The surface that the binder covers is mostly helical, formed by a stretch near the target's N-terminus and another much further along the chain, with aromatic and aliphatic side chains lying among charged ones. The target is an HTH arsR-type domain-containing protein from Geothermobacter, possibly just one domain of it, and the binder is a nanobody. Every structure and every change in binding described here is computed, and none is measured at the bench.

Target sequence: MREYARFFKALSDPTRLRILLLLSRGELSVGDLTRSLKLPQSTVSRHLAYLRGAGWVDDRRDGVRIIYQLVKSGIDMQRRLLFLLEKELYDLPVVQQDFKARDNLKQAQPARQAPTAGVPPDRSYR

Starting nanobody: QVQLQESGGGLVQPGGSLRLSCAASGRTSSSSLFSWFRQAPGKEREFVATALYSEELAFYADSVQGRFTVSRDNAKNTVYLQMNSLKPEDTAVYYCAIIDFKRIGLGSFYWGQGTQVTVSS

Co-folded model of the target and the binder:
Amino acid sequence: MREYARFFKALSDPTRLRILLLLSRGELSVGDLTRSLKLPQSTVSRHLAYLRGAGWVDDRRDGVRIIYQLVKSGIDMQRRLLFLLEKELYDLPVVQQDFKARDNLKQAQPARQAPTAGVPPDRSYR
Amino acid sequence: QVQLQESGGGLVQPGGSLRLSCAASGRTSSSSLFSWFRQAPGKEREFVATALYSEELAFYADSVQGRFTVSRDNAKNTVYLQMNSLKPEDTAVYYCAIIDFKRIGLGSFYWGQGTQVTVSS
């Protein structure tokens, strides 16, 4: 059951916005999120719980890791809101630092399905 | 700070129309998202409609689709909800809300005080 008031209220916190922007480029483990955001795992986990309860993200187990992703069967509004958010926030230094940290982690991991949101793909190979 | 003031509520017969207004005082950016919610007595606050300013897109709850229309006047910093073909089940306190994504760098969420809409014969 999704509560739309809580769904929109989730966007009123800087850390939750940063998490959503990172996940807009593909799923991430809690560990990847904490390293990308450079925040304590307890802080990141608390916001992920809020986002899950608000209907923005879900999780699955992958071995000993918990992987978070945007809700796949979510409303079209979720995708359009994230596109707007990225357009409006992409030039903030903290957001640029988050994406750069994420990219560095992905260079050490297999490529994932990541949507392109006006940013060139970050993978290259022959 | 942003303060929101709803107006335009009232008593109307089934099948009638009302136009709600939500005026924002204080500074808002062009990157703000305006939404309408409603709360009937004894029920949880539910989503009615939203307008994505920079995309000129609107989303509506299924229960109001085709009957309600959102619009926005950026010069007046005001959002409207045109409600047509009103039904008794539309009776509720209607709230507007705004998220300003650029204020304080990463967004702020504000609620209005609400305006009562009563649909009865």
């Amino acid at each position: 059951m999704r509560e739309y008031a809580r769904f929109f209220k989730a966007l009123s916190d800087p850390t939750r916005l940063r998490i959503l922007l990172l996940l807009s480029r593909g799923e991430l483990s809690v560990g990847d999120l904490t390293r990308s955001l450079k925040l304590p795992q307890s802080t990141v986990s608390r916001h992920l719980a809020y986002l899950r309860g608000a209907g923005w993200v879900d999780d699955r187990r992958d071995g000993v890791r918990i992987i978070y992703q945007l809700v796949k069967s979510g409303i079209d509004m979720q995708r359009r809101l994230l596109f707007l958010l990225e357009k409006e926030l992409y030039d903030l230094p903290v957001v640029q630092q988050d994406f750069k940290a994420r990219d560095n982690l992905k260079q050490a991991q297999p490529a994932r399905q990541a949507p392109t949101a006006g940013v060139p793909p970050d993978r290259s190979y022959r | 700070q942003v303060q929101l003031q709803e107006s335009g509520g009232g008593l109307v017969q089934p099948g009638g129309s009302l136009r709600l207004s939500c005026a924002a005082s204080g500074r808002t950016s062009s990157s703000s998202l305006f939404s309408w919610f409603r709360q009937a007595p004894g029920k949880e606050r539910e989503f009615v409609a939203t307008a994505l300013y920079s995309e000129e897109l609107a989303f509506y709850a299924d229960s109001v689709q085709g009957r309600f229309t959102v619009s926005r006047d950026n010069a007046k910093n005001t959002v409207y909800l045109q409600m047509n073909s009103l039904k008794p089940e539309d009776t509720a306190v209607y709230y507007c809300a705004i998220i300003d994504f650029k204020r304080i760098g990463l967004g702020s969420f504000y609620w209005g005080q609400g305006t009562q809409v009563t649909v009865s014969s």

Residues are numbered sequentially along each chain, without an antibody numbering scheme. Each round makes replacements in the running best and is compared with it.

Round 1 makes L33I in CDR1, where the binder's leucine rests against target Phe8 and Leu81. The replacement is predicted to leave binding about the same and is not kept. Isoleucine holds on to Leu81 but trades Phe8 for target Leu84, while binder Phe109 slips off target Lys9. One hydrophobic contact seems to stand in for another.

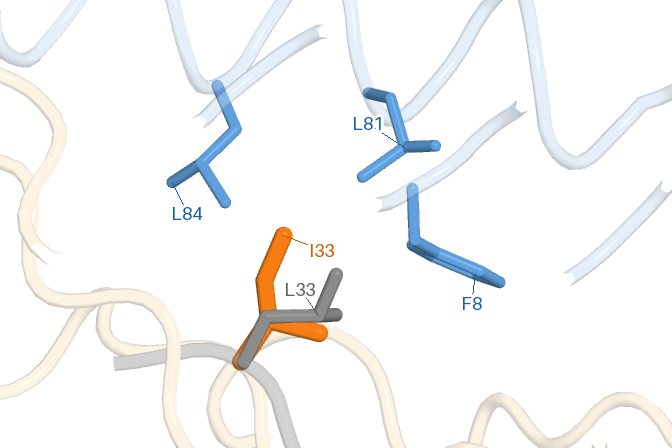
L33I beside target Phe8, Leu81 and Leu84, with the old side chain gray, the new one orange and the target's residues blue. Dashes in these pictures mark polar contacts in a single prediction; the text follows the consensus of the predictions, so the two can differ.

Round 2 makes F59Y in CDR2, whose phenylalanine lies on target Met77 and Arg80. The variant behaves in the model much like the running best, which stays. Tyrosine retains only Met77, and its hydroxyl finds no steady partner to reward the added polarity.

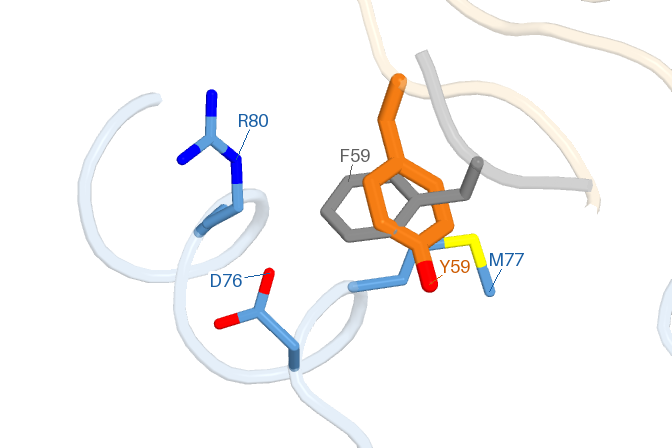
F59Y with target Asp76, Met77 and Arg80.

Round 3 makes S35A in CDR1, where serine just grazes target Phe8. With alanine introduced, the predicted complex is essentially no different, so serine stays. Alanine makes no lasting contact, suggesting that the hydroxyl contributes little.

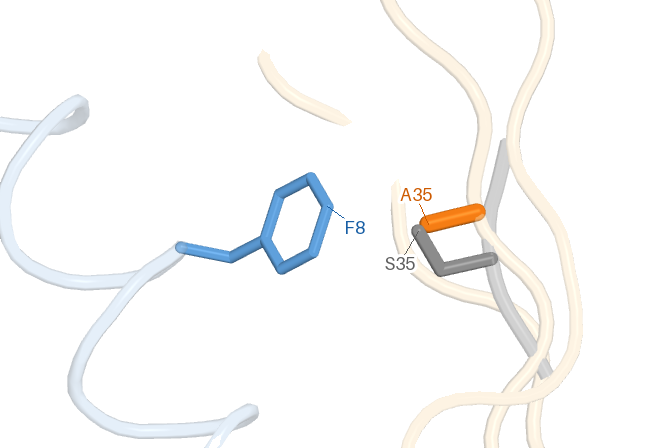
S35A next to target Phe8.

Round 4 combines L33W with L106K in CDR3. Binder Leu33 touches target Phe8 and Leu81, while binder Leu106 has no regular partner. Together the replacements reduce predicted binding and are dropped. The model cannot place this variant reliably. Tryptophan may be too bulky for the space, but the new lysine could also be responsible.

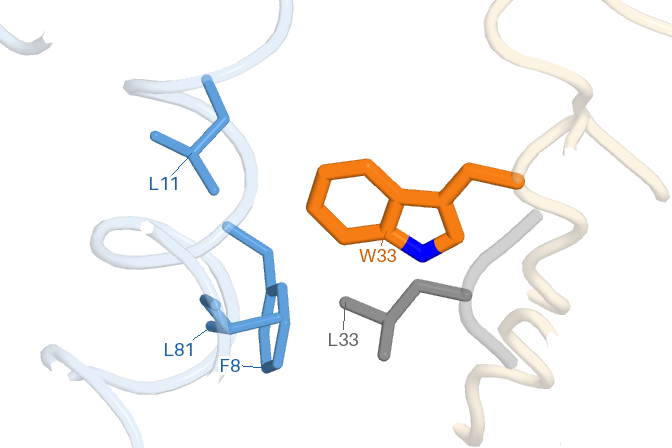
L33W among target Phe8, Leu11 and Leu81.

Round 5 makes L33I again, with F101I, K102R and L106A in CDR3. Beforehand, binder Leu33 meets target Phe8 and Leu81, Phe101 meets target Leu11 and Leu85, Lys102 leans on target Glu88, and Leu106 is unengaged. The variant is a predicted improvement and becomes the running best, carrying all four forward.

Binder Ile33 now touches target Leu81 and Leu84, Ile101 lies along target Leu84, Leu85 and Glu88, and Ala106 remains unengaged. Binder Arg102 hydrogen-bonds to the backbone of target Glu88 and forms a salt bridge with target Asp91. Elsewhere, binder Ser108 gains a hydrogen bond to the backbone of target Ser12, and binder Glu44 no longer sits near the like charge of target Glu3. L33I was neutral alone, so the CDR3 changes probably matter, though none can be credited individually.

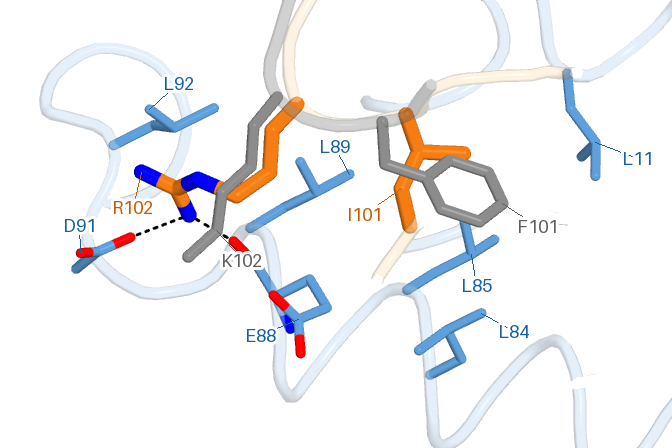
F101I and K102R with target Leu11, Leu84, Leu85, Glu88, Leu89, Asp91 and Leu92.

Round 6 makes R102Q, replacing the binder arginine that links to target Asp91 and the Glu88 backbone. The predicted complex is far weaker, and arginine stays. No trustworthy pose emerges. Glutamine can donate hydrogen bonds but is shorter and uncharged, so this acidic end of the site probably needs arginine's reach and positive charge.

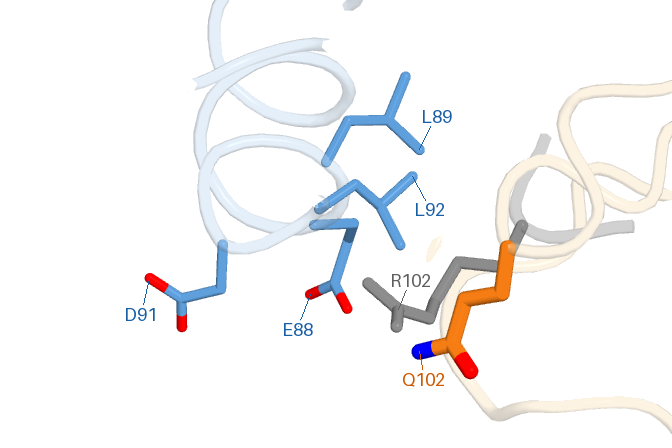
R102Q near target Glu88, Leu89, Asp91 and Leu92.

Round 7 makes I101N, where the binder's isoleucine lies against target Leu84, Leu85 and Glu88. This sharply reduces predicted binding and is discarded. The variant's placement is uncertain. Asparagine is similar in size, but burying its amide against leucines would likely cost hydrogen bonds to water with nothing in return.

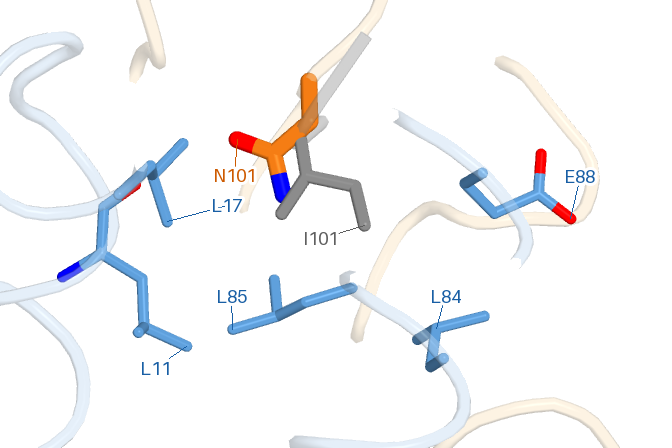
I101N laid onto the earlier design's pose, with target Leu11, Leu17, Leu84, Leu85 and Glu88.

Round 8 makes S35P at the binder serine that skims target Phe8. The variant behaves as an improved binder in the model, and proline is carried forward. Its ring sits against Phe8, and binder Tyr53 gains contact with target Leu84. Since alanine was neutral in the earlier background, removing the hydroxyl is probably not enough. Proline's extra nonpolar surface, or its restraint on the backbone, is a likelier cause.

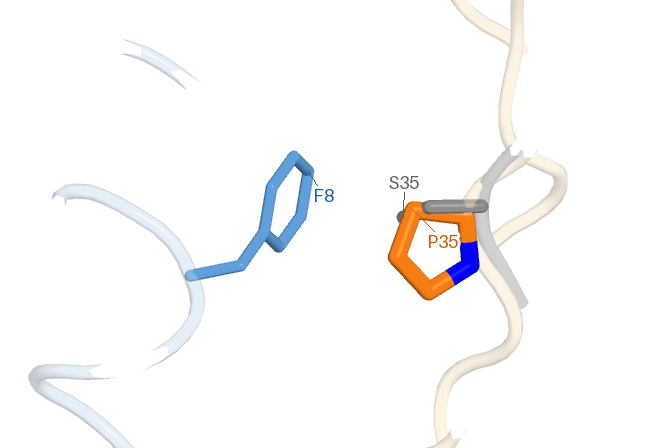
S35P beside target Phe8.

Round 9 makes F109E in CDR3, where phenylalanine covers target Phe8 and Lys9. With glutamate introduced, the modelled complex is weaker, and the running best stands. Glutamate forms a salt bridge with Lys9 and a hydrogen bond to target Ser12, but leaves Phe8. Binder Ile101 picks up target Leu84, while binder Leu52 and Tyr53 lose target Arg80 and Leu84, respectively. The new polar bonds apparently fail to repay the lost packing.

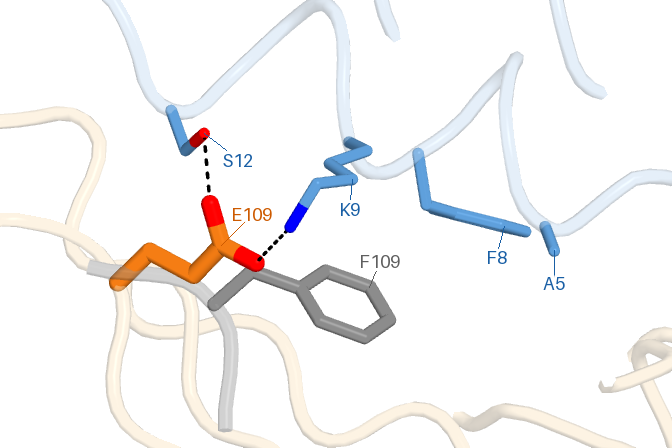
F109E with target Ala5, Phe8, Lys9 and Ser12.

Round 10 makes P35R, L52K, L57F and I101V. Binder Pro35 touches target Phe8; in CDR2, Leu52 touches target Arg80 and Leu81, and Leu57 touches Arg80; Ile101 touches target Leu85 and Glu88. The set greatly reduces predicted binding, and none of it is kept. There is no dependable pose to inspect. Positive charges placed against Phe8 and beside Arg80 are plausible culprits, but the four effects cannot be separated.

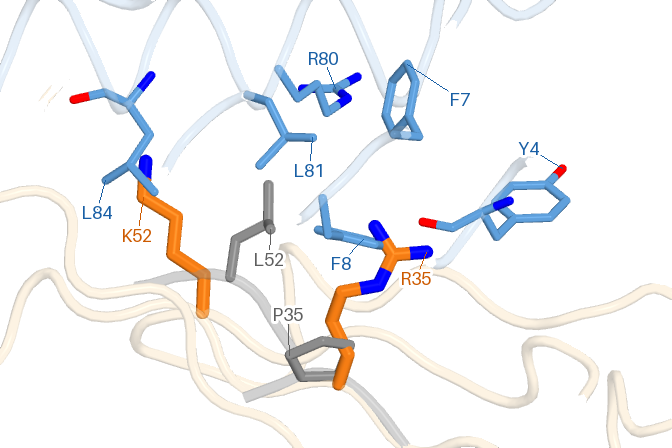
L52K and P35R laid onto the earlier design's pose, with target Tyr4, Phe7, Phe8, Arg80, Leu81 and Leu84.

Round 11 makes F109W, again replacing the binder ring on target Phe8 and Lys9. The variant is a compromised binder in the prediction, so phenylalanine stays. Tryptophan reaches the same residues, but binder Tyr53 loses target Leu84. The larger ring may nudge the nanobody out of position. Taken with the glutamate result, this suggests that both size and nonpolar character count here.

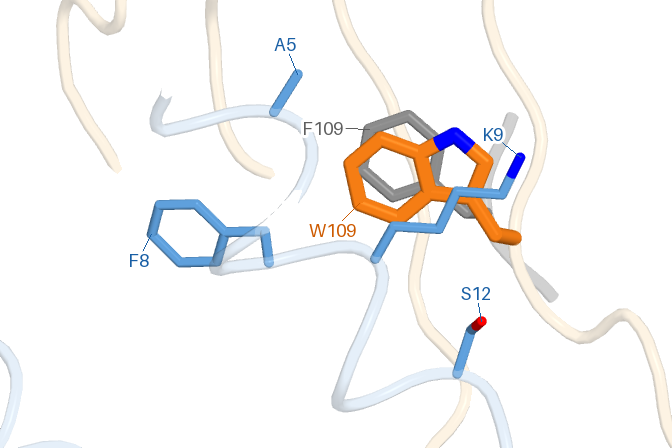
F109W alongside target Ala5, Phe8, Lys9 and Ser12.

Round 12 makes I33T, where the binder's isoleucine currently contacts target Phe8 and Leu84. The computed complex is far weaker, and isoleucine is retained. Threonine only brushes target Phe8, Leu81 and Leu84. Binder Ser108 loses its bond to target Ser12, though binder Ile104 gains target Leu89. Threonine is branched like isoleucine but smaller and polar, so it probably underfills a hydrophobic space that leucine and isoleucine both suit.

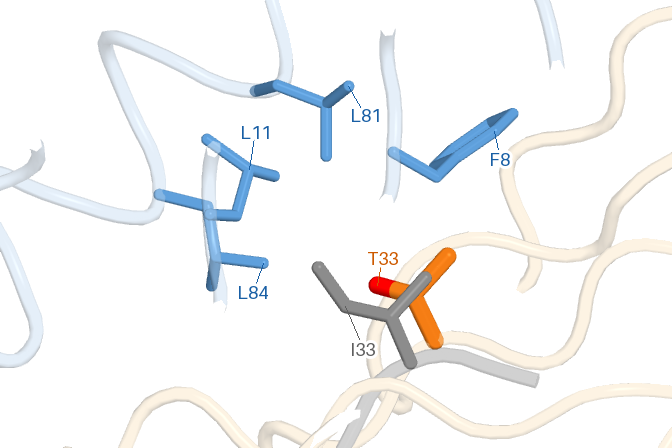
I33T among target Phe8, Leu11, Leu81 and Leu84.

Round 13 pairs T28I in CDR1 with Y53E in CDR2. Binder Thr28 has no steady partner, and Tyr53 rests on target Leu84. The pair boosts predicted binding, and both are carried forward. Binder Ile28 stays off the target, while Glu53 keeps the Leu84 contact and adds a salt bridge to target Lys87. Binder Ile101 also reaches Leu84, and Ser108 loses its bond to target Ser12. A charge pair gained without giving up packing is an appealing explanation, but neither replacement is tested alone.

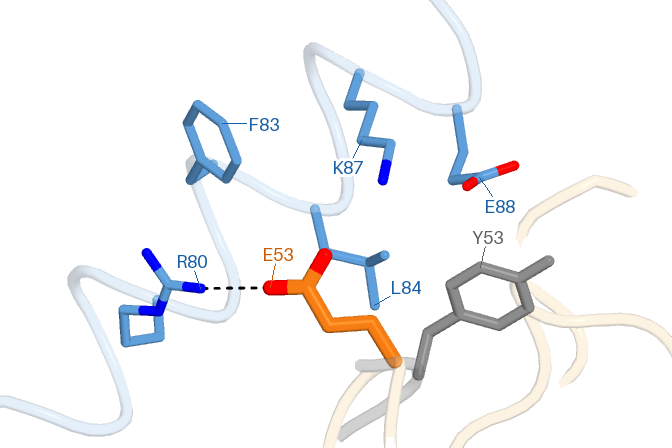
Y53E with target Arg80, Phe83, Leu84, Lys87 and Glu88.

Round 14 makes I104Y in CDR3, where isoleucine touches target Pro14. The variant behaves as a better binder in the model and becomes the running best. Tyrosine touches the same proline. Aromatic rings often stack well on proline, which may help, although no new partner appears to account for the gain.

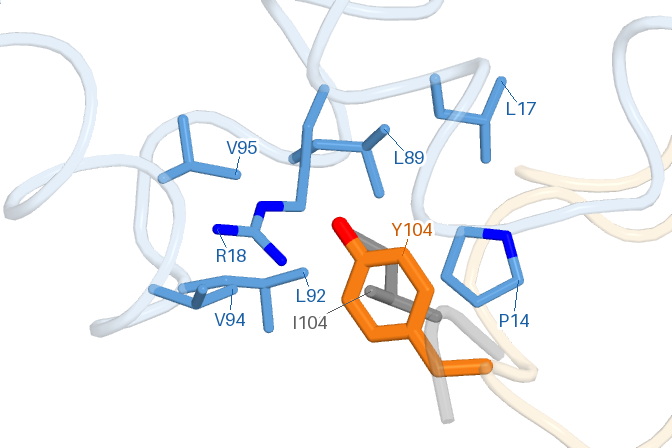
I104Y near target Pro14, Leu17, Arg18, Leu89, Leu92, Val94 and Val95.

Round 15 makes E56T in CDR2, at a binder glutamate with no sustained target contact. The predicted complex is about as tight as before, and glutamate stays. Threonine also finds no partner, as expected if this position lies outside the interface.

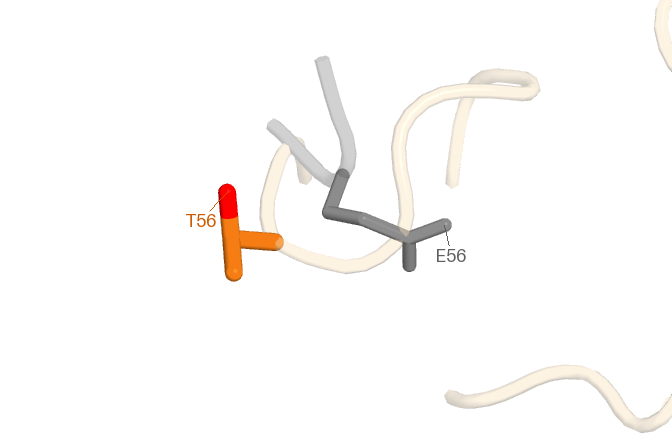
E56T, with no target residue close enough to be drawn.

Round 16 makes Y104R, replacing the binder tyrosine on target Pro14. This reduces predicted binding and is not kept. Arginine leaves the proline and only grazes target Leu89 and Leu92. Isoleucine and tyrosine both reach Pro14, so this largely nonpolar corner seems a poor home for a flexible, charged side chain.

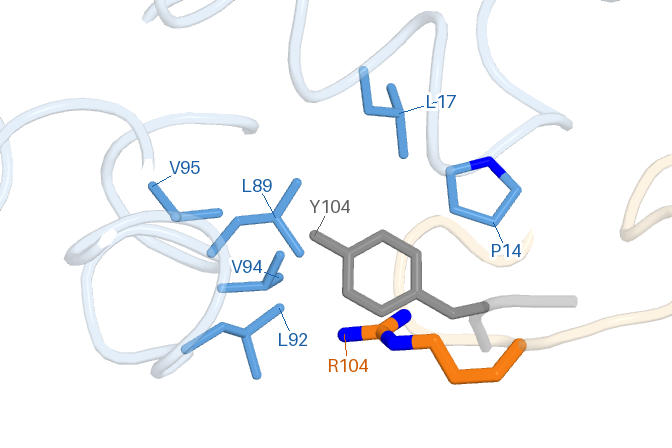
Y104R with target Pro14, Leu17, Leu89, Leu92, Val94 and Val95.

Round 17 makes F34L in CDR1, where the binder's phenylalanine has no stable contact with the target. The variant is predicted to be an improved binder and takes over as the running best. Leucine makes no steady contact either, so the contacts do not explain the result. An indirect effect on neighboring binder Ile33 and Pro35 is possible.

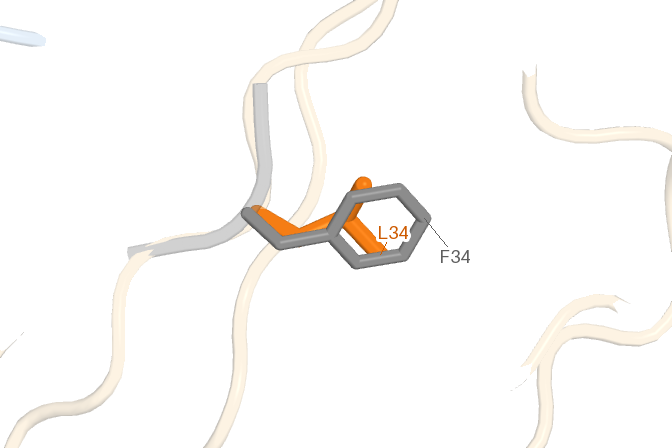
F34L, with no target residue near enough to be shown.

Round 18 makes S31G, P35F, I101L and G107L. In CDR1, binder Ser31 touches target Glu88 and Pro35 touches target Phe8. In CDR3, Ile101 contacts target Leu17, Leu84, Leu85 and Glu88, and Gly107 shares a backbone-to-backbone hydrogen bond with target Ser12. With all four introduced, the predicted complex is far weaker, and the running best stands. The model settles on no convincing arrangement. Larger side chains at binder positions 35 and 107 may crowd close contacts, but no single replacement can be blamed.

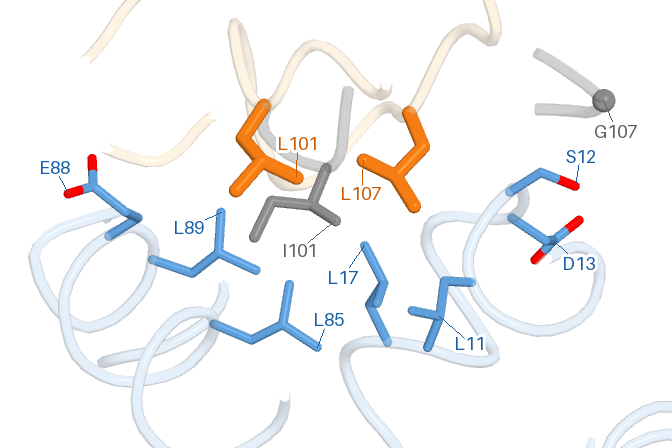
I101L and G107L with target Leu11, Ser12, Asp13, Leu17, Leu85, Glu88 and Leu89.

The best design overall is the round 17 variant, carrying T28I, L33I, F34L, S35P, Y53E, F101I, K102R, I104Y and L106A. It is predicted to bind far better than the starting nanobody, and its modelled interface is confident.

Final nanobody: QVQLQESGGGLVQPGGSLRLSCAASGRISSSSILPWFRQAPGKEREFVATALESEELAFYADSVQGRFTVSRDNAKNTVYLQMNSLKPEDTAVYYCAIIDIRRYGAGSFYWGQGTQVTVSS

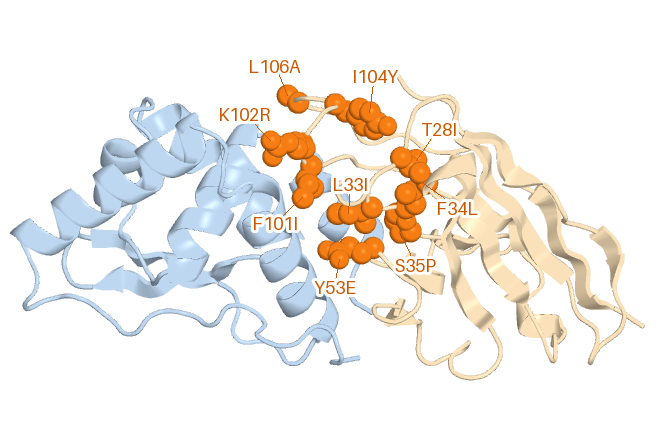
The whole final complex, with the target pale blue, the binder pale orange and side chains that differ from the start as orange spheres.

Against this target, the predictions favor a well-fitted hydrophobic center. Target Phe8 is surrounded by binder Ile33, Pro35, Ile99 and Phe109, together with framework Phe37 and Phe47, which are never varied. Binder position 33 suits leucine or isoleucine, position 35 proline, and position 109 phenylalanine over glutamate or tryptophan. Binder Ile101 supplies the nonpolar surface for target Leu84 and Leu85, while Leu52, Leu57 and Phe59 cover the region around target Arg80.

At the edges, the predictions favor complementary charge: arginine at binder position 102 for target Asp91 and the Glu88 backbone and, less certainly, glutamate at 53 for target Lys87. They also prefer tyrosine at binder position 104 and leucine at 34, although neither holds a steady target contact in the final model. They argue against polar side chains at binder positions 33 and 101, a neutral amide at 102, arginine at 104, and any salt bridge bought by uncovering target Phe8.